# Fitting an antibody Fv to the PH domain of C19A8.02

How can an antibody cover hydrophobic side chains without stranding the charged and polar groups beside them? That was the problem posed by the PH domain of the uncharacterized Schizosaccharomyces pombe protein C19A8.02. Its strands and loops mixed aromatic rings and isoleucines with basic, acidic and amide groups, which generally need new partners when they lose contact with water.

Target sequence: ATKRQGWLLRNISSSKADNKAIWRKYWFFVDNGYVGYLINDANGGVFESEKIGVLLCKFSVLPSNHRKFCFQIKTKSVSYILQAETHMEMLEWGSVINNARE

Starting Fv: VH: EVQLVQSGAEVKKPGASVKVSCKASGYTNTKLWTHWVRQAPGQGLEWIGGIRLSNGETKYRQKFQGRVTMTADTSTSTVYMELSSLRSEDTAVYYCARIPLDKDDGILIYGLGVWGQGTLVTVSS VL: DVQVTQSPSSLSASVGDRVTITCRSSQSLLDSNGINVLSWYLHKPGKAPQLLIYEASILASGVPDRFSGSGSGTDFTLTISSLQPEDFATYYCMQLRSTPRTFGQGTKVEIK

Here is the predicted structure of the unmutated complex.
Amino acid sequence: ATKRQGWLLRNISSSKADNKAIWRKYWFFVDNGYVGYLINDANGGVFESEKIGVLLCKFSVLPSNHRKFCFQIKTKSVSYILQAETHMEMLEWGSVINNARE
Amino acid sequence: EVQLVQSGAEVKKPGASVKVSCKASGYTNTKLWTHWVRQAPGQGLEWIGGIRLSNGETKYRQKFQGRVTMTADTSTSTVYMELSSLRSEDTAVYYCARIPLDKDDGILIYGLGVWGQGTLVTVSS
Amino acid sequence: DVQVTQSPSSLSASVGDRVTITCRSSQSLLDSNGINVLSWYLHKPGKAPQLLIYEASILASGVPDRFSGSGSGTDFTLTISSLQPEDFATYYCMQLRSTPRTFGQGTKVEIK
Repeated sequence: ATKRQGWLLRNISSSKADNKAIWRKYWFFVDNGYVGYLINDANGGVFESEKIGVLLCKFSVLPSNHRKFCFQIKTKSVSYILQAETHMEMLEWGSVINNARE
Repeated sequence: EVQLVQSGAEVKKPGASVKVSCKASGYTNTKLWTHWVRQAPGQGLEWIGGIRLSNGETKYRQKFQGRVTMTADTSTSTVYMELSSLRSEDTAVYYCARIPLDKDDGILIYGLGVWGQGTLVTVSS
Repeated sequence: DVQVTQSPSSLSASVGDRVTITCRSSQSLLDSNGINVLSWYLHKPGKAPQLLIYEASILASGVPDRFSGSGSGTDFTLTISSLQPEDFATYYCMQLRSTPRTFGQGTKVEIK
């Protein structure tokens, strides 16, 4: 499959001012060769993030020391650290990203 | 970084209207809302309403419905708040404000982190 | 409409004191994403309000770490661990969970 969408937890603990892990739920999608997510505008609406070409992305499973089913979608300029609900869902996200590259 | 610059102070008579502008400079996402908040002398902060720059969609506090009109000009990144049928209790400092969006992370900070400098509107006979 | 009520309305304190301000919401401010959409502001005459704490507990950029926020659902607290001269101001909580947006009535912190 080359399309997928669903809820993922995203680590938003940037290198900046964050001493605590903060995980926020986002609706992620892979569609038409792009990866993106929806942003809640805090007023009852949503809009799409900047989208990233899948050809520029690398999928990696992350260590499960403290948190299971974590993975990374990384490019030169962007890194998403994400958590799926199950191991199988994590692998399905990886599969979709790898398949969309081809 | 976003900066919001508002139009200057106004003196108005009861029954008149006032239109305050709020221009964004720096990085901004036109899908974000601009909020308007006022503070009358001796009073707390009061939310008036908001407008989305990209499409002009508005939401108003009920007490201002019918007296407030917010508009947007995407070509200049400017929003306007017009308050009509002014009375003395409308004397206040009026602020525009936004929820910031980090351009690198795409993370929305759910709080009014960017404020204009304020516009004093005085309504007196 | 969601109402937020602050306590106290005012207080007098000395430099170095620990100050606690509470904000109580008429409805839960926890959204479907697990975010408590409550923010705290400092406001001084002649200046725009300044965001101190967002999402109940996250310190805004550039804000000193003597400020902290806690709470969830309907009950929230702003704490200033050691009051400084520049902290004498009026403080507001605000909910961004639902429209219309609402502020607490304010808490004036005055020098003793």

All structures and binding outcomes here were computational estimates, and none was measured. Antibody residues are marked VH or VL, and unmarked residues belong to the target. Numbering runs sequentially along each chain rather than following an antibody scheme.

## The CDR-H3 tip and its surroundings

Design 1 combined VH W33H with VH I107Y and was predicted to be deleterious relative to the starting Fv. Originally, VH W33 in CDR-H1 hydrogen bonded to D41 and lay against D41 and N43, while VH I107 in CDR-H3 rested on I12. The variant could not be placed reliably on the target, so its contacts were unknown, and neither change could be blamed individually. Both were dropped.

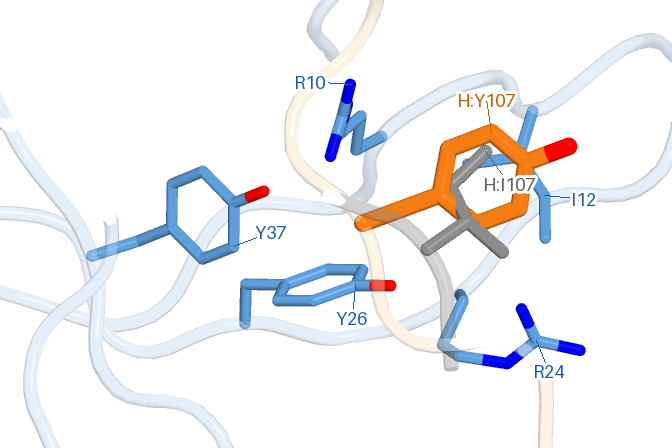
VH I107Y is shown with the old side chain in gray, the new one in orange, and target residues R10, I12, R24, Y26 and Y37 in blue. Here and below, any dashes link polar atoms that lie close in one sampled model; only those that persist from model to model count as bonds in the text.

Design 2, VH D105L, was predicted to be strongly beneficial and became the best design so far. Both aspartate and leucine at this CDR-H3 position hydrogen bonded through their backbone to R10 and Y37. Nearby, VH I107 gained packing against Y26, while R24 lost its hydrogen bond to the VH L108 backbone and its contact with VH Y110. The aspartate had formed no salt bridge, so leucine may have spared the cost of partly burying a charge and let the loop settle differently.

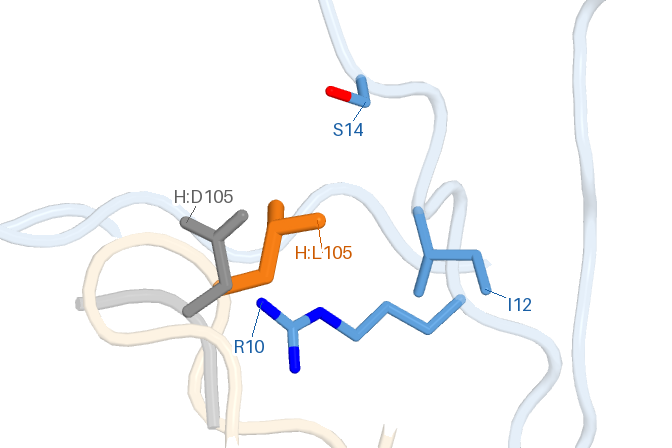
VH D105L is shown beside target residues R10, I12 and S14.

Design 3 changed the same position again, with VH L105Q, and the predicted effect was deleterious. Glutamine kept both backbone hydrogen bonds, so those did not explain the difference. With leucine now ahead of both a charged and a neutral polar residue, a preference for a nonpolar side chain was the simplest inference. Leucine stayed.

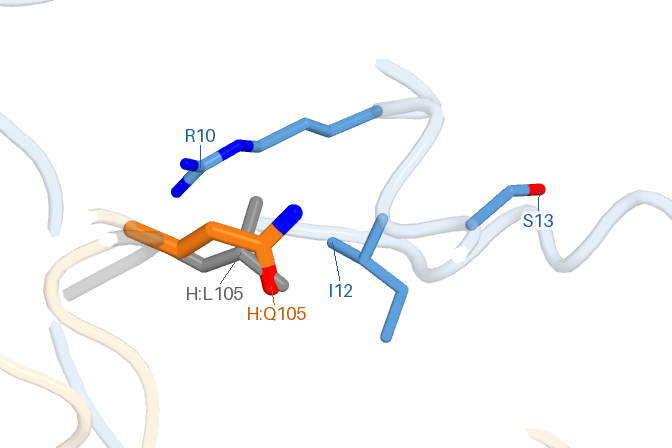
VH L105Q appears with target residues R10, I12 and S13.

## The light-chain contacts and neighboring CDR-H3

In design 4, VL I35D in CDR-L1 was predicted to be neutral and was not kept. The isoleucine had leaned on R24, whereas aspartate only grazed it, and VL E55 picked up packing against that arginine. Placing an acid near a base did not produce a new salt bridge, which requires suitable geometry as well as opposite charges.

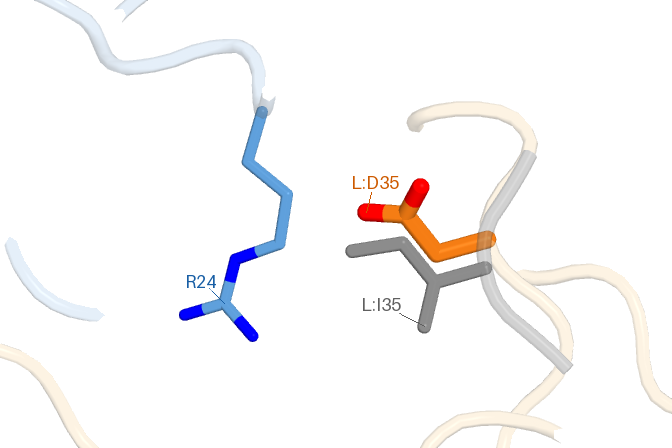
VL I35D is shown next to target residue R24.

Design 5 paired VH L105T with VL L59R, a combination predicted to be deleterious. Threonine retained the backbone hydrogen bond to R10 but lost the one to Y37. In CDR-L2, VL L59 had only brushed A17 and N19, whereas arginine formed a salt bridge with D18, hydrogen bonded to that residue's backbone, and used its own backbone to bond to N19. Losing the CDR-H3 leucine may have outweighed these additions, although the two changes were not separated. Neither was retained.

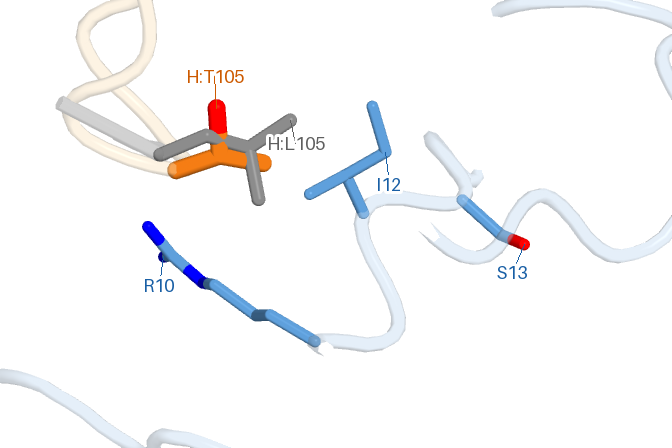
VH L105T is drawn with target residues R10, I12 and S13.

For design 6, the framework change VL Y54G, the prediction was strongly deleterious. The tyrosine had made no consistent contact with the target, yet the glycine variant gave no dependable model of the complex. Removing a large ring can leave a cavity and loosen neighboring loops, so the tyrosine may have supported the binding surface indirectly. It remained in place.

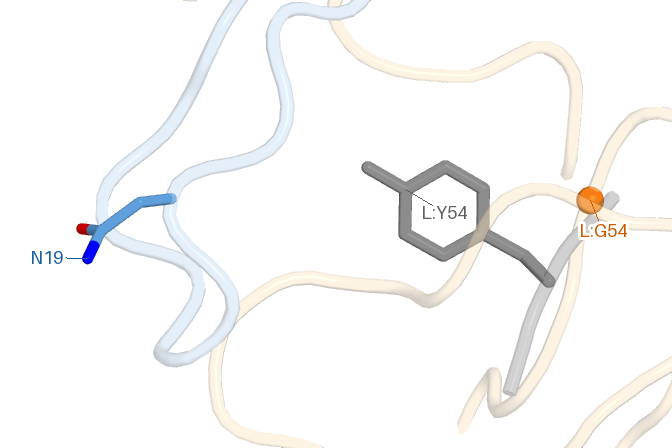
VL Y54G is shown with target residue N19.

Design 7 introduced VL R101L in CDR-L3 and was predicted to be neutral. Arginine had hydrogen bonded to N43 and the backbone of A42, while leucine made only glancing contact with A42. Those bonds apparently offered little net advantage, perhaps because water could satisfy the same groups. The change was set aside.

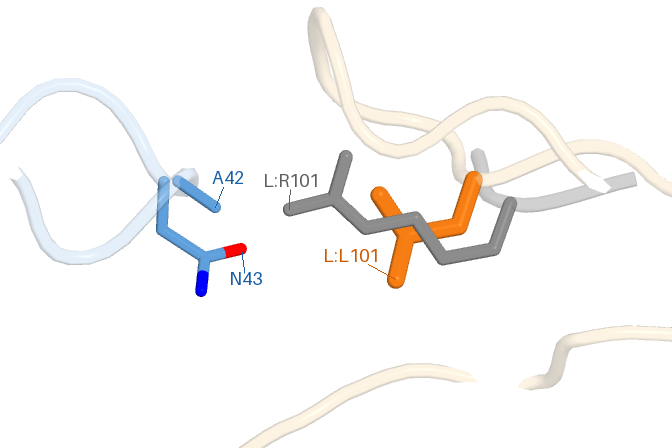
VL R101L appears beside target residues A42 and N43.

A neutral outcome was also predicted for design 8, VH L108V in CDR-H3. Leucine had packed against I39 and D41, and the shorter valine reached only I39. In CDR-H1, meanwhile, VH N29 gained contact with F47 and VH L32 with D41, which may have compensated. The best design so far kept its leucine.

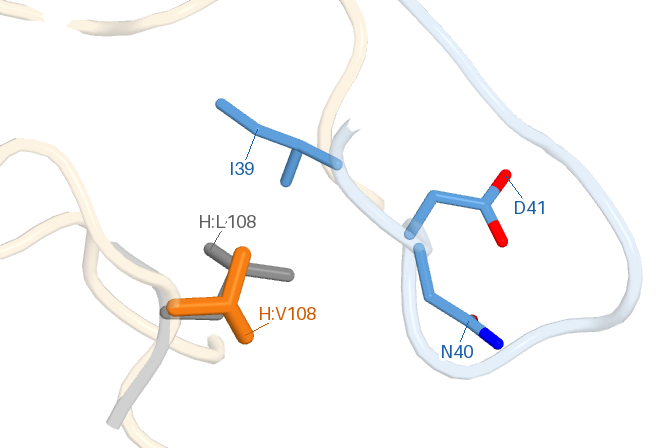
VH L108V is shown with target residues I39, N40 and D41.

Design 9, VL V37L in CDR-L1, was predicted to be beneficial and joined VH D105L in the best design so far. Neither valine nor leucine touched the target consistently, but VH L108 gained packing against F47. The effect was therefore probably indirect, with the larger side chain perhaps adjusting how CDR-H3 sat against the light chain.

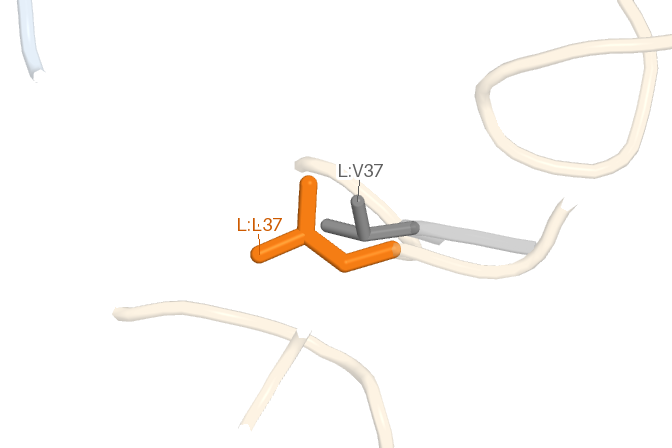
VL V37L is shown with no target residue close enough to be drawn.

## The heavy-chain loops and the contacts around R24

Design 10 made two changes, VH Y27W and VH I107N, and was predicted to be strongly deleterious. In CDR-H1, VH Y27 had hydrogen bonded to E50, whereas tryptophan found no stable contact. In CDR-H3, asparagine still touched I12 but lost the isoleucine's contact with Y26, and VH L108 came away from F47. Both the missing hydroxyl and the polar amide in a hydrophobic spot were plausible costs, but their shares could not be assigned. The pair was discarded.

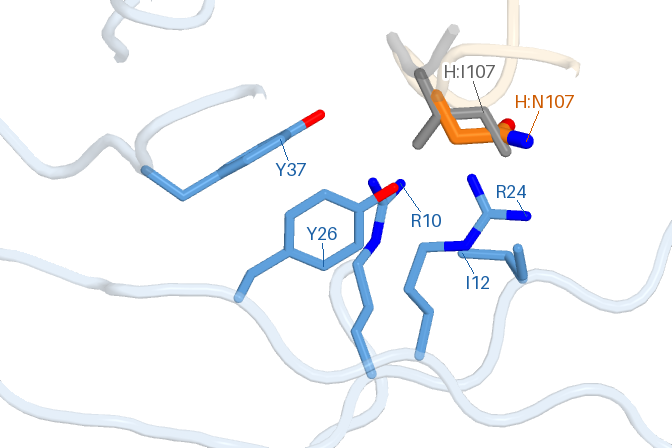
VH I107N is drawn among target residues R10, I12, R24, Y26 and Y37.

Together, VH D104G and VL E55D in design 11 were predicted to be neutral and were not carried forward. Neither aspartate nor glycine at VH position 104 in CDR-H3 engaged the target steadily. In CDR-L2, aspartate preserved the salt bridge that glutamate had made with R24, suggesting that this pairing could accommodate either length of acid.

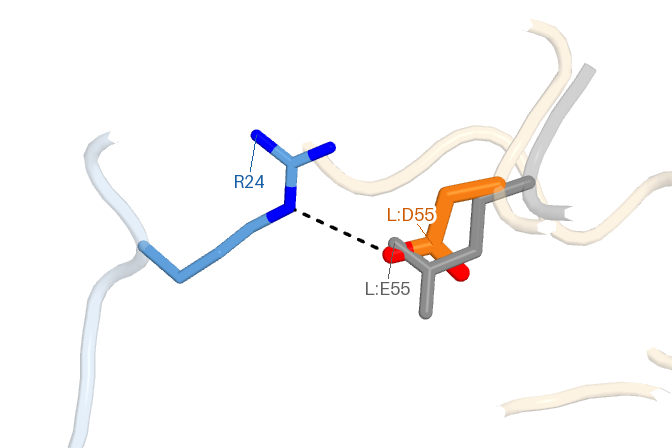
VL E55D is shown beside target residue R24.

Design 12 combined VH W33R with VL I35T, again with a neutral prediction. Arginine kept the tryptophan's packing against N43 but lost both the packing and the hydrogen bond with D41. Threonine scarcely reached R24, where isoleucine had packed, and VH K59 in CDR-H2 gained packing against N43. The lost contacts thus seemed dispensable, at least in this combination. Neither change was adopted.

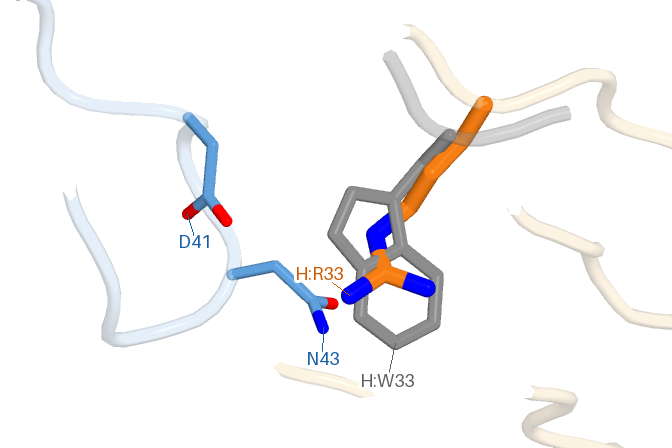
VH W33R appears with target residues D41 and N43.

## CDR-H3 and CDR-L3 along the strands and adjoining loop

In design 13, VH L108Y was predicted to be strongly deleterious. Tyrosine kept the leucine's contacts with I39 and F47 and a backbone hydrogen bond to R24, present again in this background, but no longer packed against D41. Hydrogen bonds also disappeared between VH W33 and D41, VH K59 and the N43 backbone, and the VH L105 backbone and Y37. New contacts from VH K59 to N43 and VL D31 to N40 did not make up for this. Since valine had been tolerated, the bulky ring probably shifted the surrounding interface. Leucine was retained.

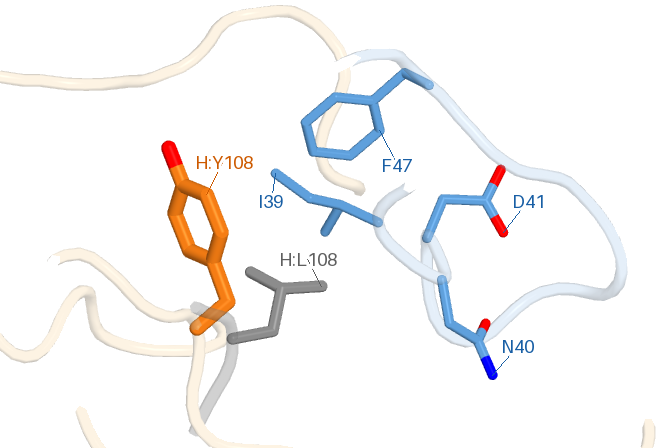
VH L108Y is shown among target residues I39, N40, D41 and F47.

Design 14, VH G106L, was predicted to be deleterious and was dropped. The backbone hydrogen bond to Y37 survived, so the contacts offered no explanation. Glycine takes little room and permits backbone angles that leucine disfavors, and either property could have mattered in this loop.

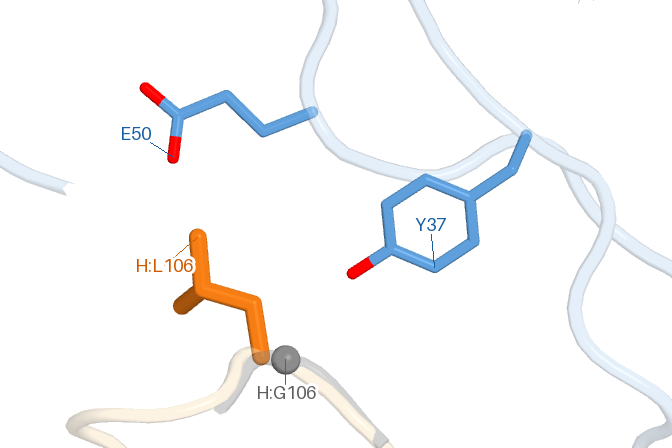
VH G106L is drawn with target residues Y37 and E50.

Design 15 made the change VH I107Y alone, and its predicted effect was strongly deleterious. Isoleucine had contacted both I12 and Y26, while tyrosine held only I12, and VH K59 gained packing against N43. Asparagine had lost the same Y26 contact in design 10. The position appeared to suit a compact, branched hydrocarbon better than a larger ring with a polar tip, and isoleucine stayed.

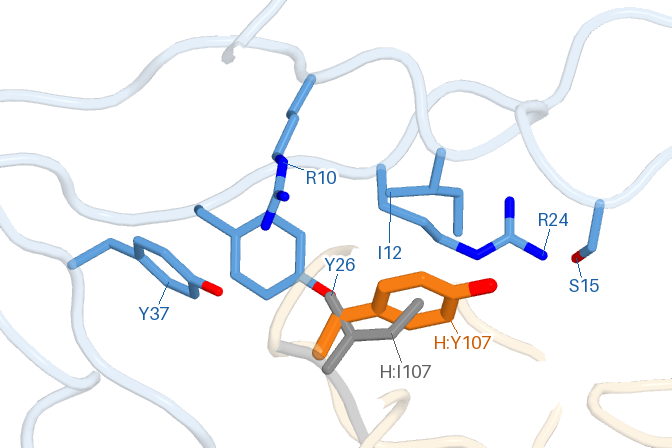
VH I107Y appears with target residues R10, I12, S15, R24, Y26 and Y37.

Design 16 paired VH L101Y with VL R101H and was predicted to be beneficial, so both changes were kept. The new CDR-H3 tyrosine, like the leucine before it, only skimmed I39. In CDR-L3, histidine preserved the arginine's hydrogen bonds to N43 and the A42 backbone. Elsewhere, VL D31 gained a hydrogen bond to N40, VL N33 gained one to the K25 backbone, and VL T99 packed against N43, while VH L108 lost contact with D41. The light chain may have settled more closely against the target, but neither change could be credited alone.

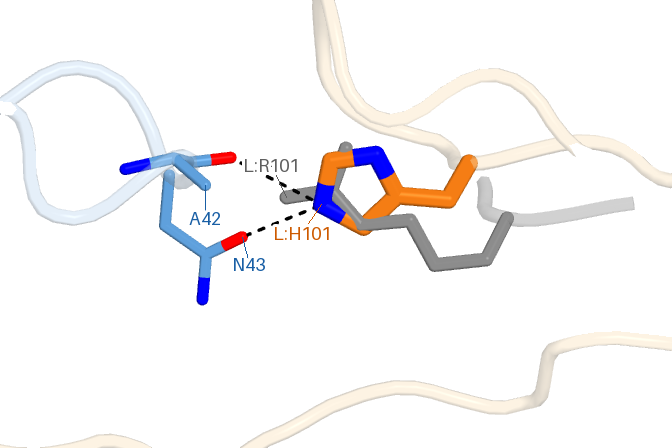
VL R101H is shown beside target residues A42 and N43.

## The interface as a whole

Design 16 was the best overall. It carried VH L101Y, VH D105L, VL V37L and VL R101H, which together were predicted to be strongly beneficial relative to the start, and its interface was modelled with confidence.

Final Fv: VH: EVQLVQSGAEVKKPGASVKVSCKASGYTNTKLWTHWVRQAPGQGLEWIGGIRLSNGETKYRQKFQGRVTMTADTSTSTVYMELSSLRSEDTAVYYCARIPYDKDLGILIYGLGVWGQGTLVTVSS VL: DVQVTQSPSSLSASVGDRVTITCRSSQSLLDSNGINLLSWYLHKPGKAPQLLIYEASILASGVPDRFSGSGSGTDFTLTISSLQPEDFATYYCMQLRSTPHTFGQGTKVEIK

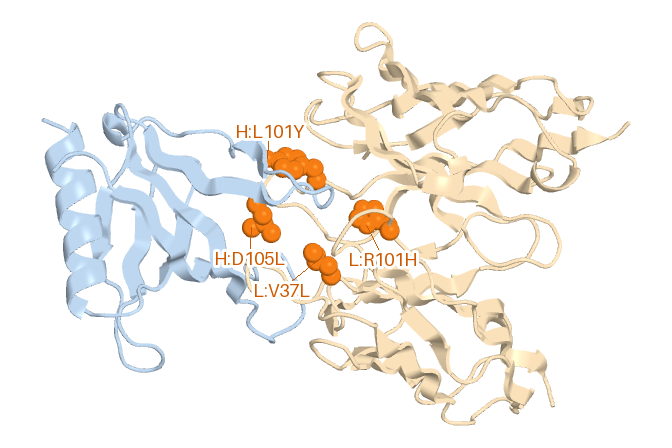
The whole final complex is shown with the target in pale blue, the Fv in pale orange, and the side chains that differ from the start as orange spheres.

The predictions favored a closely fitted, largely nonpolar CDR-H3 tip. That meant leucine at VH 105 with its backbone bonded to R10 and Y37, glycine at VH 106, isoleucine at VH 107 against I12, and a modest aliphatic side chain at VH 108, where leucine covered I39 and F47. Away from direct contact, they favored leucine over valine at VL 37 and keeping the framework tyrosine at VL 54.

Around that center, VH K31 and VH L32 lay against F47, VH W33 and VH R52 engaged D41, and an acid at VL 55 paired with R24. Hydrogen bonds from the light chain reached K25, N40, A42 and N43, with histidine at VL 101 favored in combination with tyrosine at VH 101. Several of these surrounding positions tolerated substitution. The changes to avoid, according to the predictions, were polar residues at VH 105, added bulk at VH 106, tyrosine at VH 107 or VH 108, and glycine at VL 54.